A tryptophan in a loop near the end of the chain is the most distinctive residue of this site, a large aromatic ring in a neighborhood rich in glutamate. The target is a bacterial DUF4041 domain-containing protein, and the binder is a nanobody. All structures and outcomes here are computed, and none has been measured.

Target sequence: MLDELADEFGYMQAGMELKKARERTRLMISTRTAATCDYVEAVRSMTAINFVADAFNGKVDTVLTNVKHDNYGTLAQQIKDAYALVNHLGKPFKDARILPEYLQARLEELHWATVAHELKMKEREWTCYI

Starting nanobody: QVQLQESGGGLVQAGDSLRLSCAASGRGFSDHNMGWFRQAPGKEREFVAGILRIDDSTHYADFVKGRFTISRDNVKNTVYLQMNSLKPEDTAVYYCAAKRVVYRRGRIVEKFYWGQGTQVTVSS

In silico complex, binder last:
């Protein structure tokens, strides 16, 4: 299934996109492009960055366990709220904060998780759709 | 696109067994859920049995009551319906169906493909 299906995603393809999104978020953590702070000294900088990243990821990982039918918007708002809260709490630590690119990466992960979930649920509906 | 051709129908006596086959041609057989539907004269087409692509799990209409078994062979691109303990009320045209569900442009789209049907007649 080739070019006329470039914008069609079956369950397997949505699962592959979800896997790609998760790999991207792991790479952003390991390459230190997920969060930042204004500490100059390396140990303090790394500590502050790791703390806000762990706090945000913990909240997002919990949100992702709640994927259900048609709840993308609600969960996306919870992730955005977590982003705002963590960045507010990080201000006293030389503005330790999650970068907007990482927020978008986690929202893309949520998107594909909800798409995959909806595809799986629709595949299990075997009633007549004549 | 997948094309479906049923075979194996015929006239049998109540209590007999019959095996229907559905040969699929075209690309993407293993990307589809496969199923069997039936339609008796004057009635709406109704689900009989289905087999999911993702885990090969099977689903049956309540009236089957363990008498029918669906299976698939991805090497031969064929779906089977083993029908045992046939009853006169099983008389119908049996249709093979393929279903694919995709996400496109923000929407879930269901695509259905149907065979031409094979007649099963069960006399008392």
């Amino acid at each position: 299934m080739l070019d006329e299906l470039a914008d069609e995603f079956g369950y397997m393809q949505a699962g592959m996109e979800l896997k790609k999104a998760r790999e991207r978020t792991r790479l952003m953590i390991s390459t230190r492009t997920a969060a930042t702070c204004d500490y100059v000294e390396a140990v303090r900088s790394m500590t502050a960055i790791n703390f806000v990243a762990d706090a945000f990821n913990g909240k997002v990982d919990t949100v992702l366990t709640n994927v259900k039918h048609d709840n993308y918007g609600t969960l996306a708002q919870q992730i955005k709220d977590a982003y705002a809260l963590v960045n507010h709490l990080g201000k006293p630590f030389k503005d330790a904060r999650i970068l907007p690119e990482y927020l978008q990466a986690r929202l893309e992960e949520l998107h594909w998780a909800t798409v995959a979930h909806e595809l799986k649920m629709k595949e299990r509906e075997w009633t007549c759709y004549i | 696109q997948v094309q479906l051709q049923e075979s194996g129908g015929g006239l049998v006596q109540a209590g007999d067994s019959l095996r229907l086959s559905c040969a699929a041609s075209g690309r993407g057989f293993s990307d589809h859920n496969m199923g069997w539907f039936r339609q008796a004269p004057g009635k709406e087409r109704e689900f009989v049995a289905g087999i999911l692509r993702i885990d090969d799990s099977t689903h049956y209409a309540d009236f089957v009551k363990g008498r029918f078994t669906i299976s698939r062979d991805n090497v031969k691109n064929t779906v089977y319906l083993q029908m045992n303990s046939l009853k006169p009320e099983d008389t119908a045209v049996y249709y093979c169906a393929a279903k694919r569900v995709v996400y496109r442009r923000g929407r879930i789209v269901e695509k259905f493909y149907w065979g031409q049907g094979t007649q099963v007649t069960v006399s008392s």

Residues are numbered sequentially along each chain, without an antibody numbering scheme. Every edit is in the nanobody, and each trial is compared with the incumbent, the best design so far.

## Trial 1

Problem: What does R53Y+I54R+K99P+R104K do across CDR2 and CDR3?

Solution: It is predicted to impair binding severely. In the incumbent, I54 rests against target Y11, R104 pairs with target E8, and K99 hydrogen-bonds to the backbone of target K122 and E125 while lying against W126. Proline cannot donate those bonds, a plausible cause, but the variant has no reliable pose and no edit can be singled out.

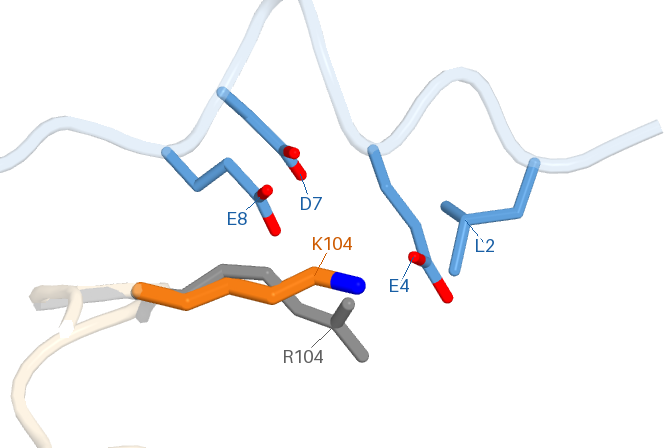
R104K is shown with target L2, E4, D7 and E8, with the old side chain gray, the new one orange and target residues blue. In every panel, a dashed line is a polar contact in that particular model; the discussion ignores those that don't recur across predictions.

## Trial 2

Problem: How does the design respond to R27F in CDR1 with V102F+E110Q in CDR3?

Solution: The combination is predicted to diminish binding. Position 27 makes no lasting contact either way, and F102 lies against target E8 as valine did. Q110 removes a negative charge near target E125 but only grazes the surface. Binder D55 and K111 lose their salt bridges to target R124 and E8, which may outweigh new hydrogen bonds elsewhere.

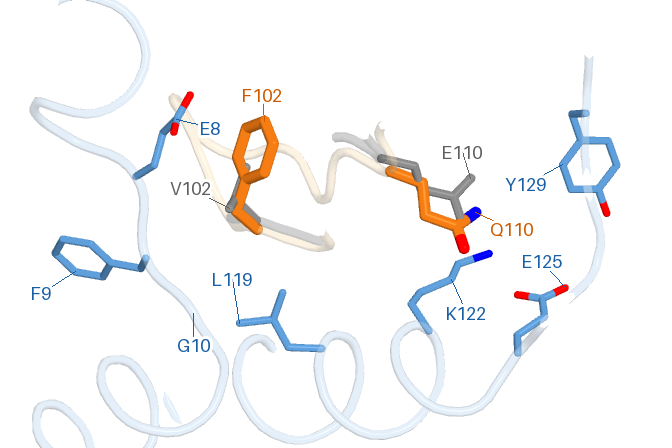
V102F+E110Q is shown with target E8, F9, K122, E125 and Y129.

## Trial 3

Problem: What follows from R53W in CDR2 and K99L+R100E in CDR3?

Solution: These edits are predicted to impair binding. W53 settles against target Y11, M12 and E123, which arginine only brushed, and hydrogen-bonds to E123. However, L99 keeps its contact with target W126 without lysine's bonds to the backbone, and E100 gives up the salt bridge to target E8. Losing two positive charges beside an acidic surface probably costs more than the new ring provides.

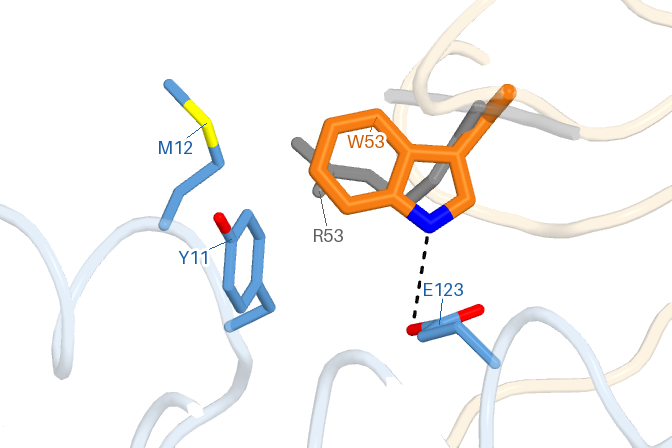
R53W is shown with target Y11, M12 and E123.

## Trial 4

Problem: How does N33Y in CDR1 fare alongside R100S+Y103W+I108L in CDR3?

Solution: Together they are predicted to diminish binding. Y33 lies against target E123 and W126 but lacks asparagine's hydrogen bond to the E123 backbone, and S100 drops the salt bridge to target E8. W103 keeps the backbone pairing with target F9 while trading H111 for E118, and L108 preserves isoleucine's contacts. The lost polar links are the likeliest explanation.

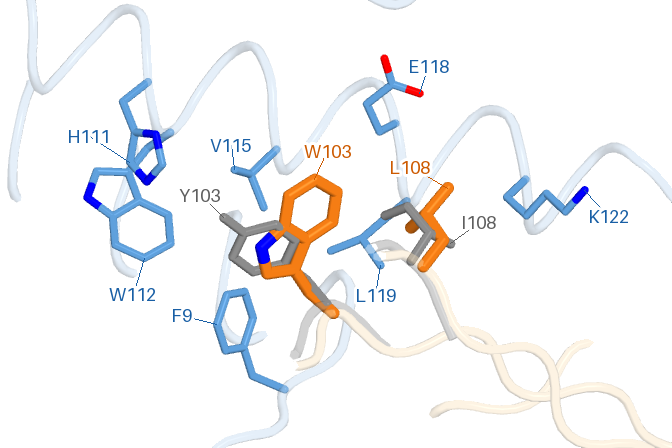
Y103W+I108L is shown with target F9, H111, V115, E118, L119 and K122.

## Trial 5

Problem: What happens with K111L alone in CDR3?

Solution: The edit is predicted to impair binding. Binder K111 forms a salt bridge with target E8, whereas leucine is uncharged and hardly reaches it. The pairing of binder D55 with target R124 also disappears, as does the contact of binder Y103 with target L119. This single edit suggests that positive charge near E8 is useful.

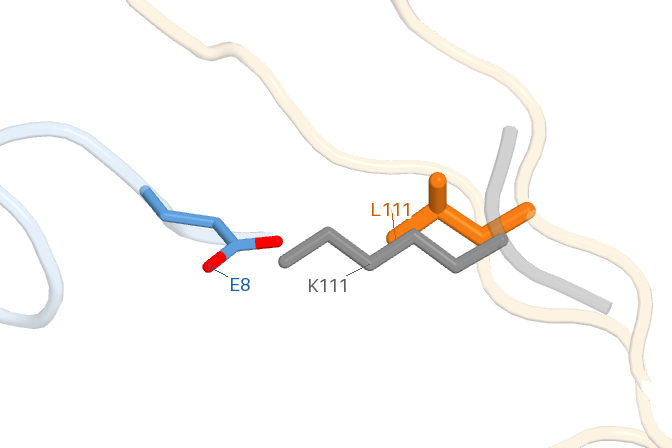
K111L is shown with target E8.

## Trial 6

Problem: What is the effect of I51L+I54F in CDR2 with R104L in CDR3?

Solution: This set is predicted to diminish binding. Position 51 stays marginal, while F54 abandons isoleucine's contact with target Y11 and only skims E123 and R124. L104 lies against target D7 and E8 but cannot pair with their charges, and binder D55 loses its salt bridge. A greasy side chain seems a poor match for this acidic loop, though the change at 54 could matter as much.

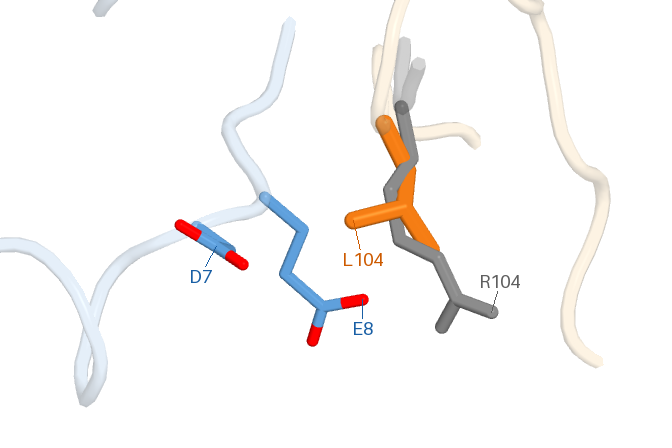
R104L is shown with target D7 and E8.

## Trial 7

Problem: Where does D55E in CDR2 plus V101K+Y103H+R104F in CDR3 lead?

Solution: It is predicted to impair binding drastically. All the replaced residues engage the target: D55 pairs with R124, V101 touches L119, K122 and E123, and R104 pairs with E8. Binder Y103 bonds backbone to backbone with target F9 and nestles among F9, H111, V115 and L119. Histidine might fill that largely nonpolar patch poorly, but without a dependable pose the cause stays open.

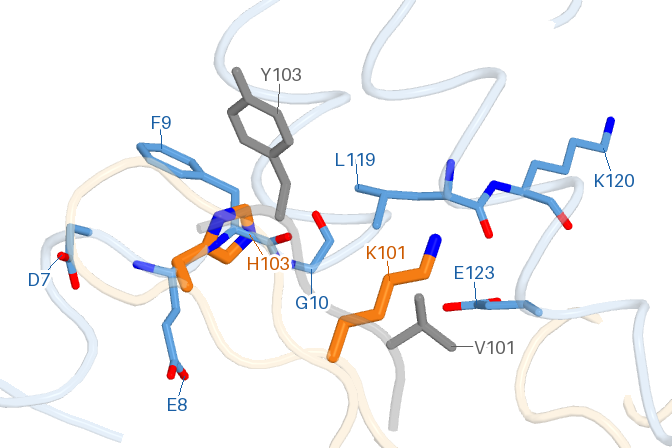
Y103H+V101K, laid onto the earlier design's pose, is shown with target E8, F9, L119, K120 and E123.

## Trial 8

Problem: What comes of S57G in CDR2 and V101L+R104K in CDR3?

Solution: The edits are predicted to diminish binding sharply, and no trustworthy pose emerges. S57 only brushes target R124, V101 sits against target L119, K122 and E123, and R104 pairs with target E8. Leucine may crowd position 101, or lysine may fail to reproduce arginine's broad hydrogen-bonding surface. Both positions also changed in trial 7, so their effects remain entangled.

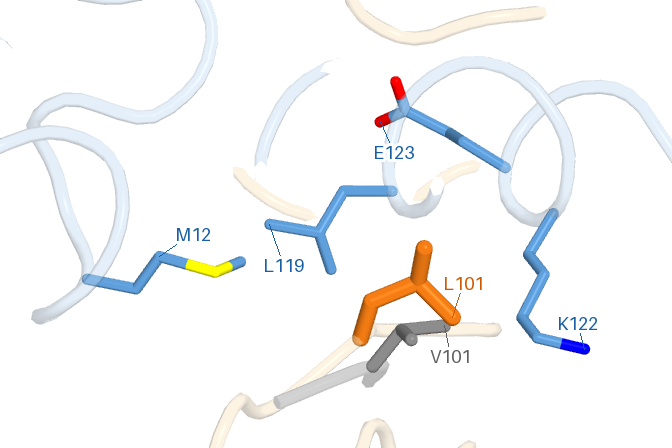
V101L is shown with target M12, L119, K122 and E123.

## Trial 9

Problem: How does G50S+L52G+R53Y in CDR2 perform with R105G in CDR3?

Solution: This combination is predicted to improve binding, and it becomes the incumbent. S50 now rests against target W126, while G52 surrenders leucine's contacts with R124 and W126. Y53 hydrogen-bonds to the backbone of target Y11, and G105 just grazes target A6. Binder N33 and I54 gain contact with target E123, and binder F37 with target I130.

Removing leucine's bulk may let CDR2 settle differently, although no edit is isolated. R53Y also appeared in trial 1, so it is no guarantee of a gain.

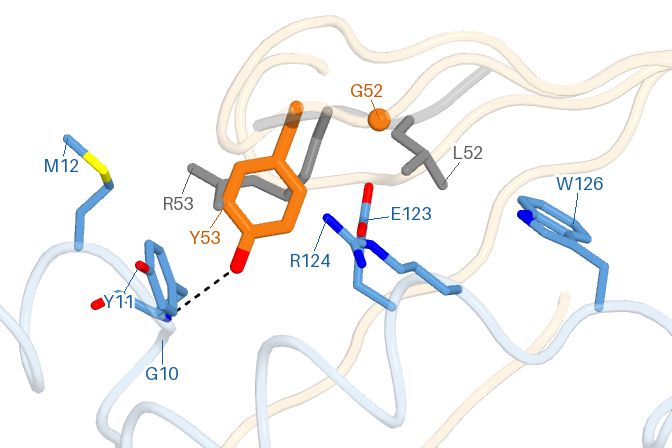
R53Y+L52G is shown with target Y11, M12, E123, R124 and W126.

## Trial 10

Problem: What does S50G+G52Q in CDR2 do together with F112L in CDR3?

Solution: Predicted binding is essentially unchanged, and the incumbent stays. G50 loses contact with target W126, Q52 merely skims target R124, and L112 no longer holds target W126 and Y129 as phenylalanine did. New contacts of binder I54 with target M12 and binder V101 with target E123 may compensate. Neither serine at 50 nor phenylalanine at 112 appears indispensable.

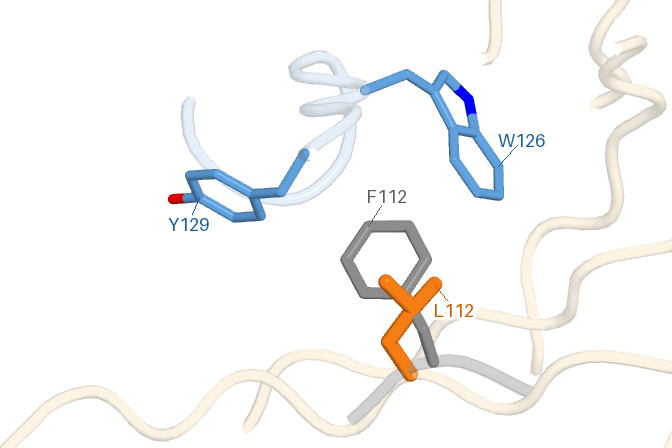
F112L is shown with target W126 and Y129.

## Trial 11

Problem: What does G106R alone do in CDR3?

Solution: It is predicted to diminish binding. Neither residue makes a stable contact with the target, so direct contacts do not explain the result. Elsewhere, binder R104 loses a hydrogen bond to the backbone of target D3, Y103 leaves target H111, and D55 parts from target K120. Glycine may permit a loop shape that arginine disfavors.

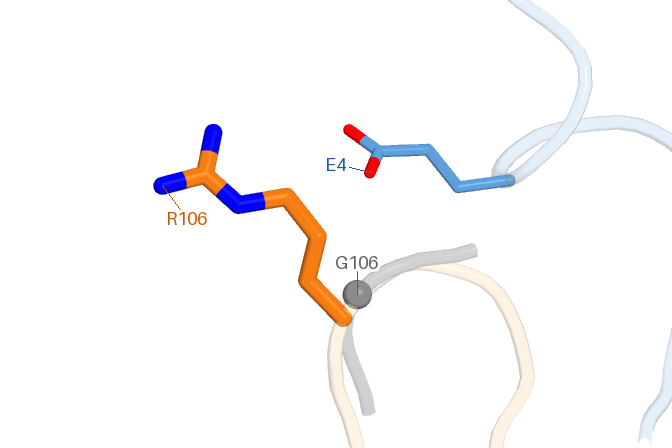
G106R is shown with target E4.

## Trial 12

Problem: How does N33S alone in CDR1 turn out?

Solution: It is predicted to boost binding and is carried forward. In the incumbent, N33 lies against target E123 and W126 without a hydrogen bond. Serine keeps the W126 contact and bonds to both the backbone and side chain of E123, so its short hydroxyl apparently suits this spot. Binder Y53 also gains contact with E123, and D55 moves away from that like charge, switching from target K120 to R124.

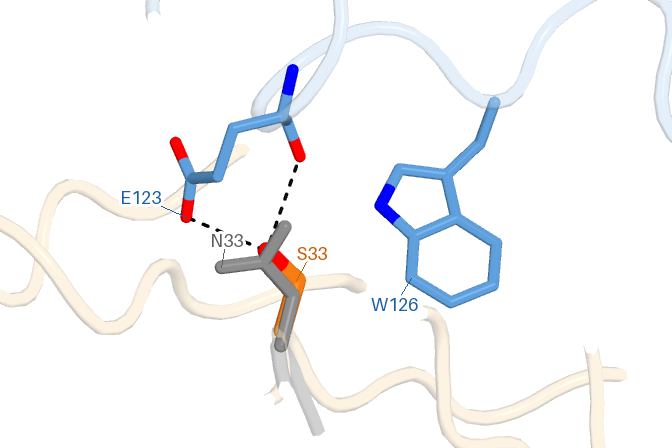
N33S is shown with target E123 and W126.

## Trial 13

Problem: What results from M34I in CDR1 and V101S+F112I in CDR3?

Solution: The set is predicted to improve binding and becomes the incumbent. I112 touches both target W126 and Y129, where phenylalanine by now reached only Y129. S101 retains valine's contact with target K122, and position 34 remains peripheral.

Binder R45 gains a hydrogen bond to the backbone of target Y129, and the backbone of binder I54 gains one to target E123. D55 returns to target K120, while S33 loses its W126 contact and its bond to the E123 side chain. A closer fit around W126 and Y129 may explain the gain, but the credit cannot be divided.

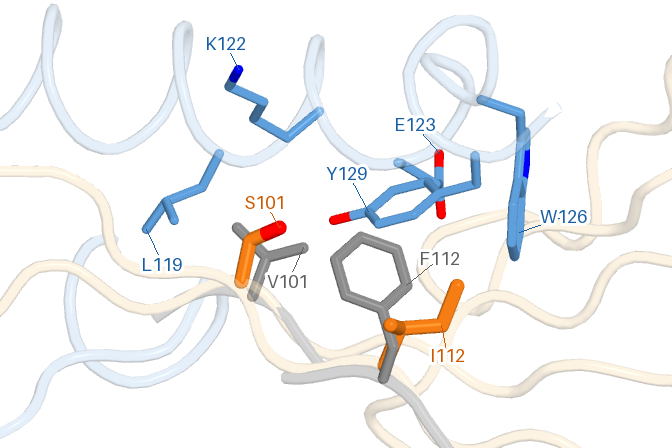
V101S+F112I is shown with target K122, E123, W126 and Y129.

## Trial 14

Problem: How does the design take Y53R in CDR2 with G105F+E110S in CDR3?

Solution: These edits are predicted to diminish binding greatly. R53 keeps the backbone hydrogen bond to target E123 but loses tyrosine's contact with target Y11. S110 gives up glutamate's hydrogen bond and packing with target Y129, and binder R45 lets go of that residue too. F105 reaches target A6, which seems too little to offset the loosening around both tyrosines.

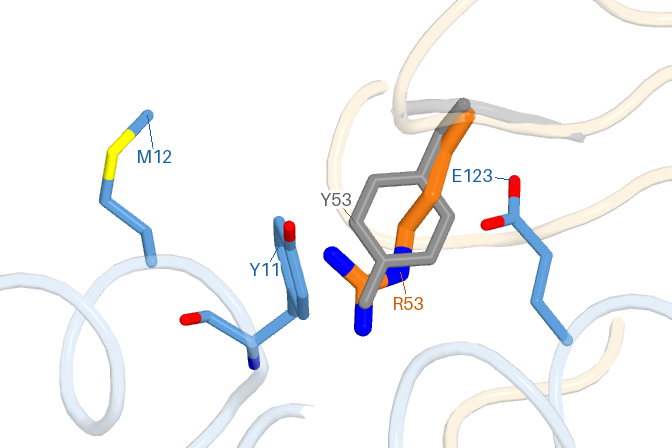
Y53R is shown with target Y11, M12 and E123.

## Trial 15

Problem: What is the outcome of S33N+I34M in CDR1 with I112D in CDR3?

Solution: The combination is predicted to impair binding heavily. N33 touches target E123 and W126 but lacks serine's bond to the E123 backbone, and M34 stays marginal. D112 replaces isoleucine's nonpolar contact with target W126 and Y129 with a charge that scarcely meets Y129. Binder F47 also leaves W126, and R45 and H59 lose their hydrogen bonds. Aspartate probably suits these rings badly, though trial 12 suggests that the reversal at 33 contributes.

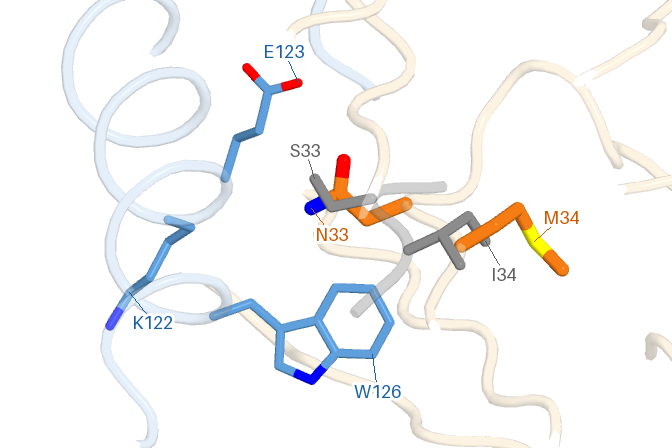
S33N+I34M is shown with target K122, E123 and W126.

## What this target wants

The best design comes from trial 13 and carries N33S+M34I+G50S+L52G+R53Y+V101S+R105G+F112I. It has a confidently modelled interface and is predicted to bind far better than the start.

Final nanobody: QVQLQESGGGLVQAGDSLRLSCAASGRGFSDHSIGWFRQAPGKEREFVASIGYIDDSTHYADFVKGRFTISRDNVKNTVYLQMNSLKPEDTAVYYCAAKRSVYRGGRIVEKIYWGQGTQVTVSS

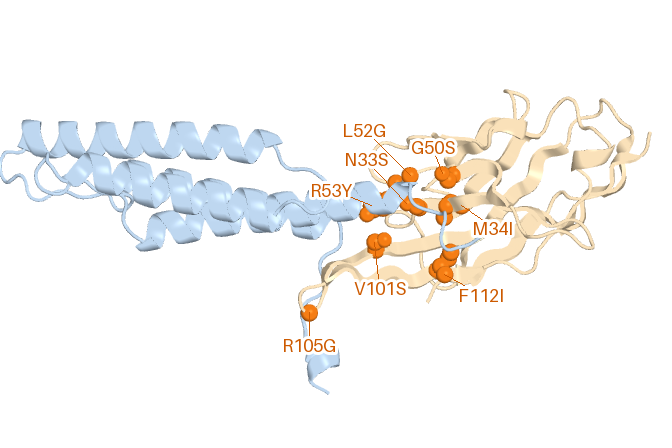
The whole final complex is shown with the target pale blue, the binder pale orange and side chains that differ from the start as orange spheres.

The predictions favor surrounding target W126 with binder F37, F47, S50, A97, K99 and I112, and holding target Y129 with R45, E110, I112 and W114. Near target E123, they favor a small hydrogen-bonding side chain at binder 33, the best isolated gain, and lysine at 99 to bond to the neighboring backbone. Binder Y53 and I54 supply aromatic and aliphatic contact with target Y11, while D55 offers a negative charge to K120.

In CDR3, the predictions favor Y103 against target F9, H111, W112 and V115, and an aliphatic residue at 108 against target E118, L119 and K122. They also favor basic residues at binder 100, 104 and 111, with R100 forming the salt bridge to target E8 in the final design.

The clearest things to avoid are leucine at binder 111 and arginine in place of G106, each tested alone. Replacing K99, R100 or R104, enlarging position 101, shortening E110 and putting aspartate at 112 also accompany weaker predicted binding, though only in combination with other edits.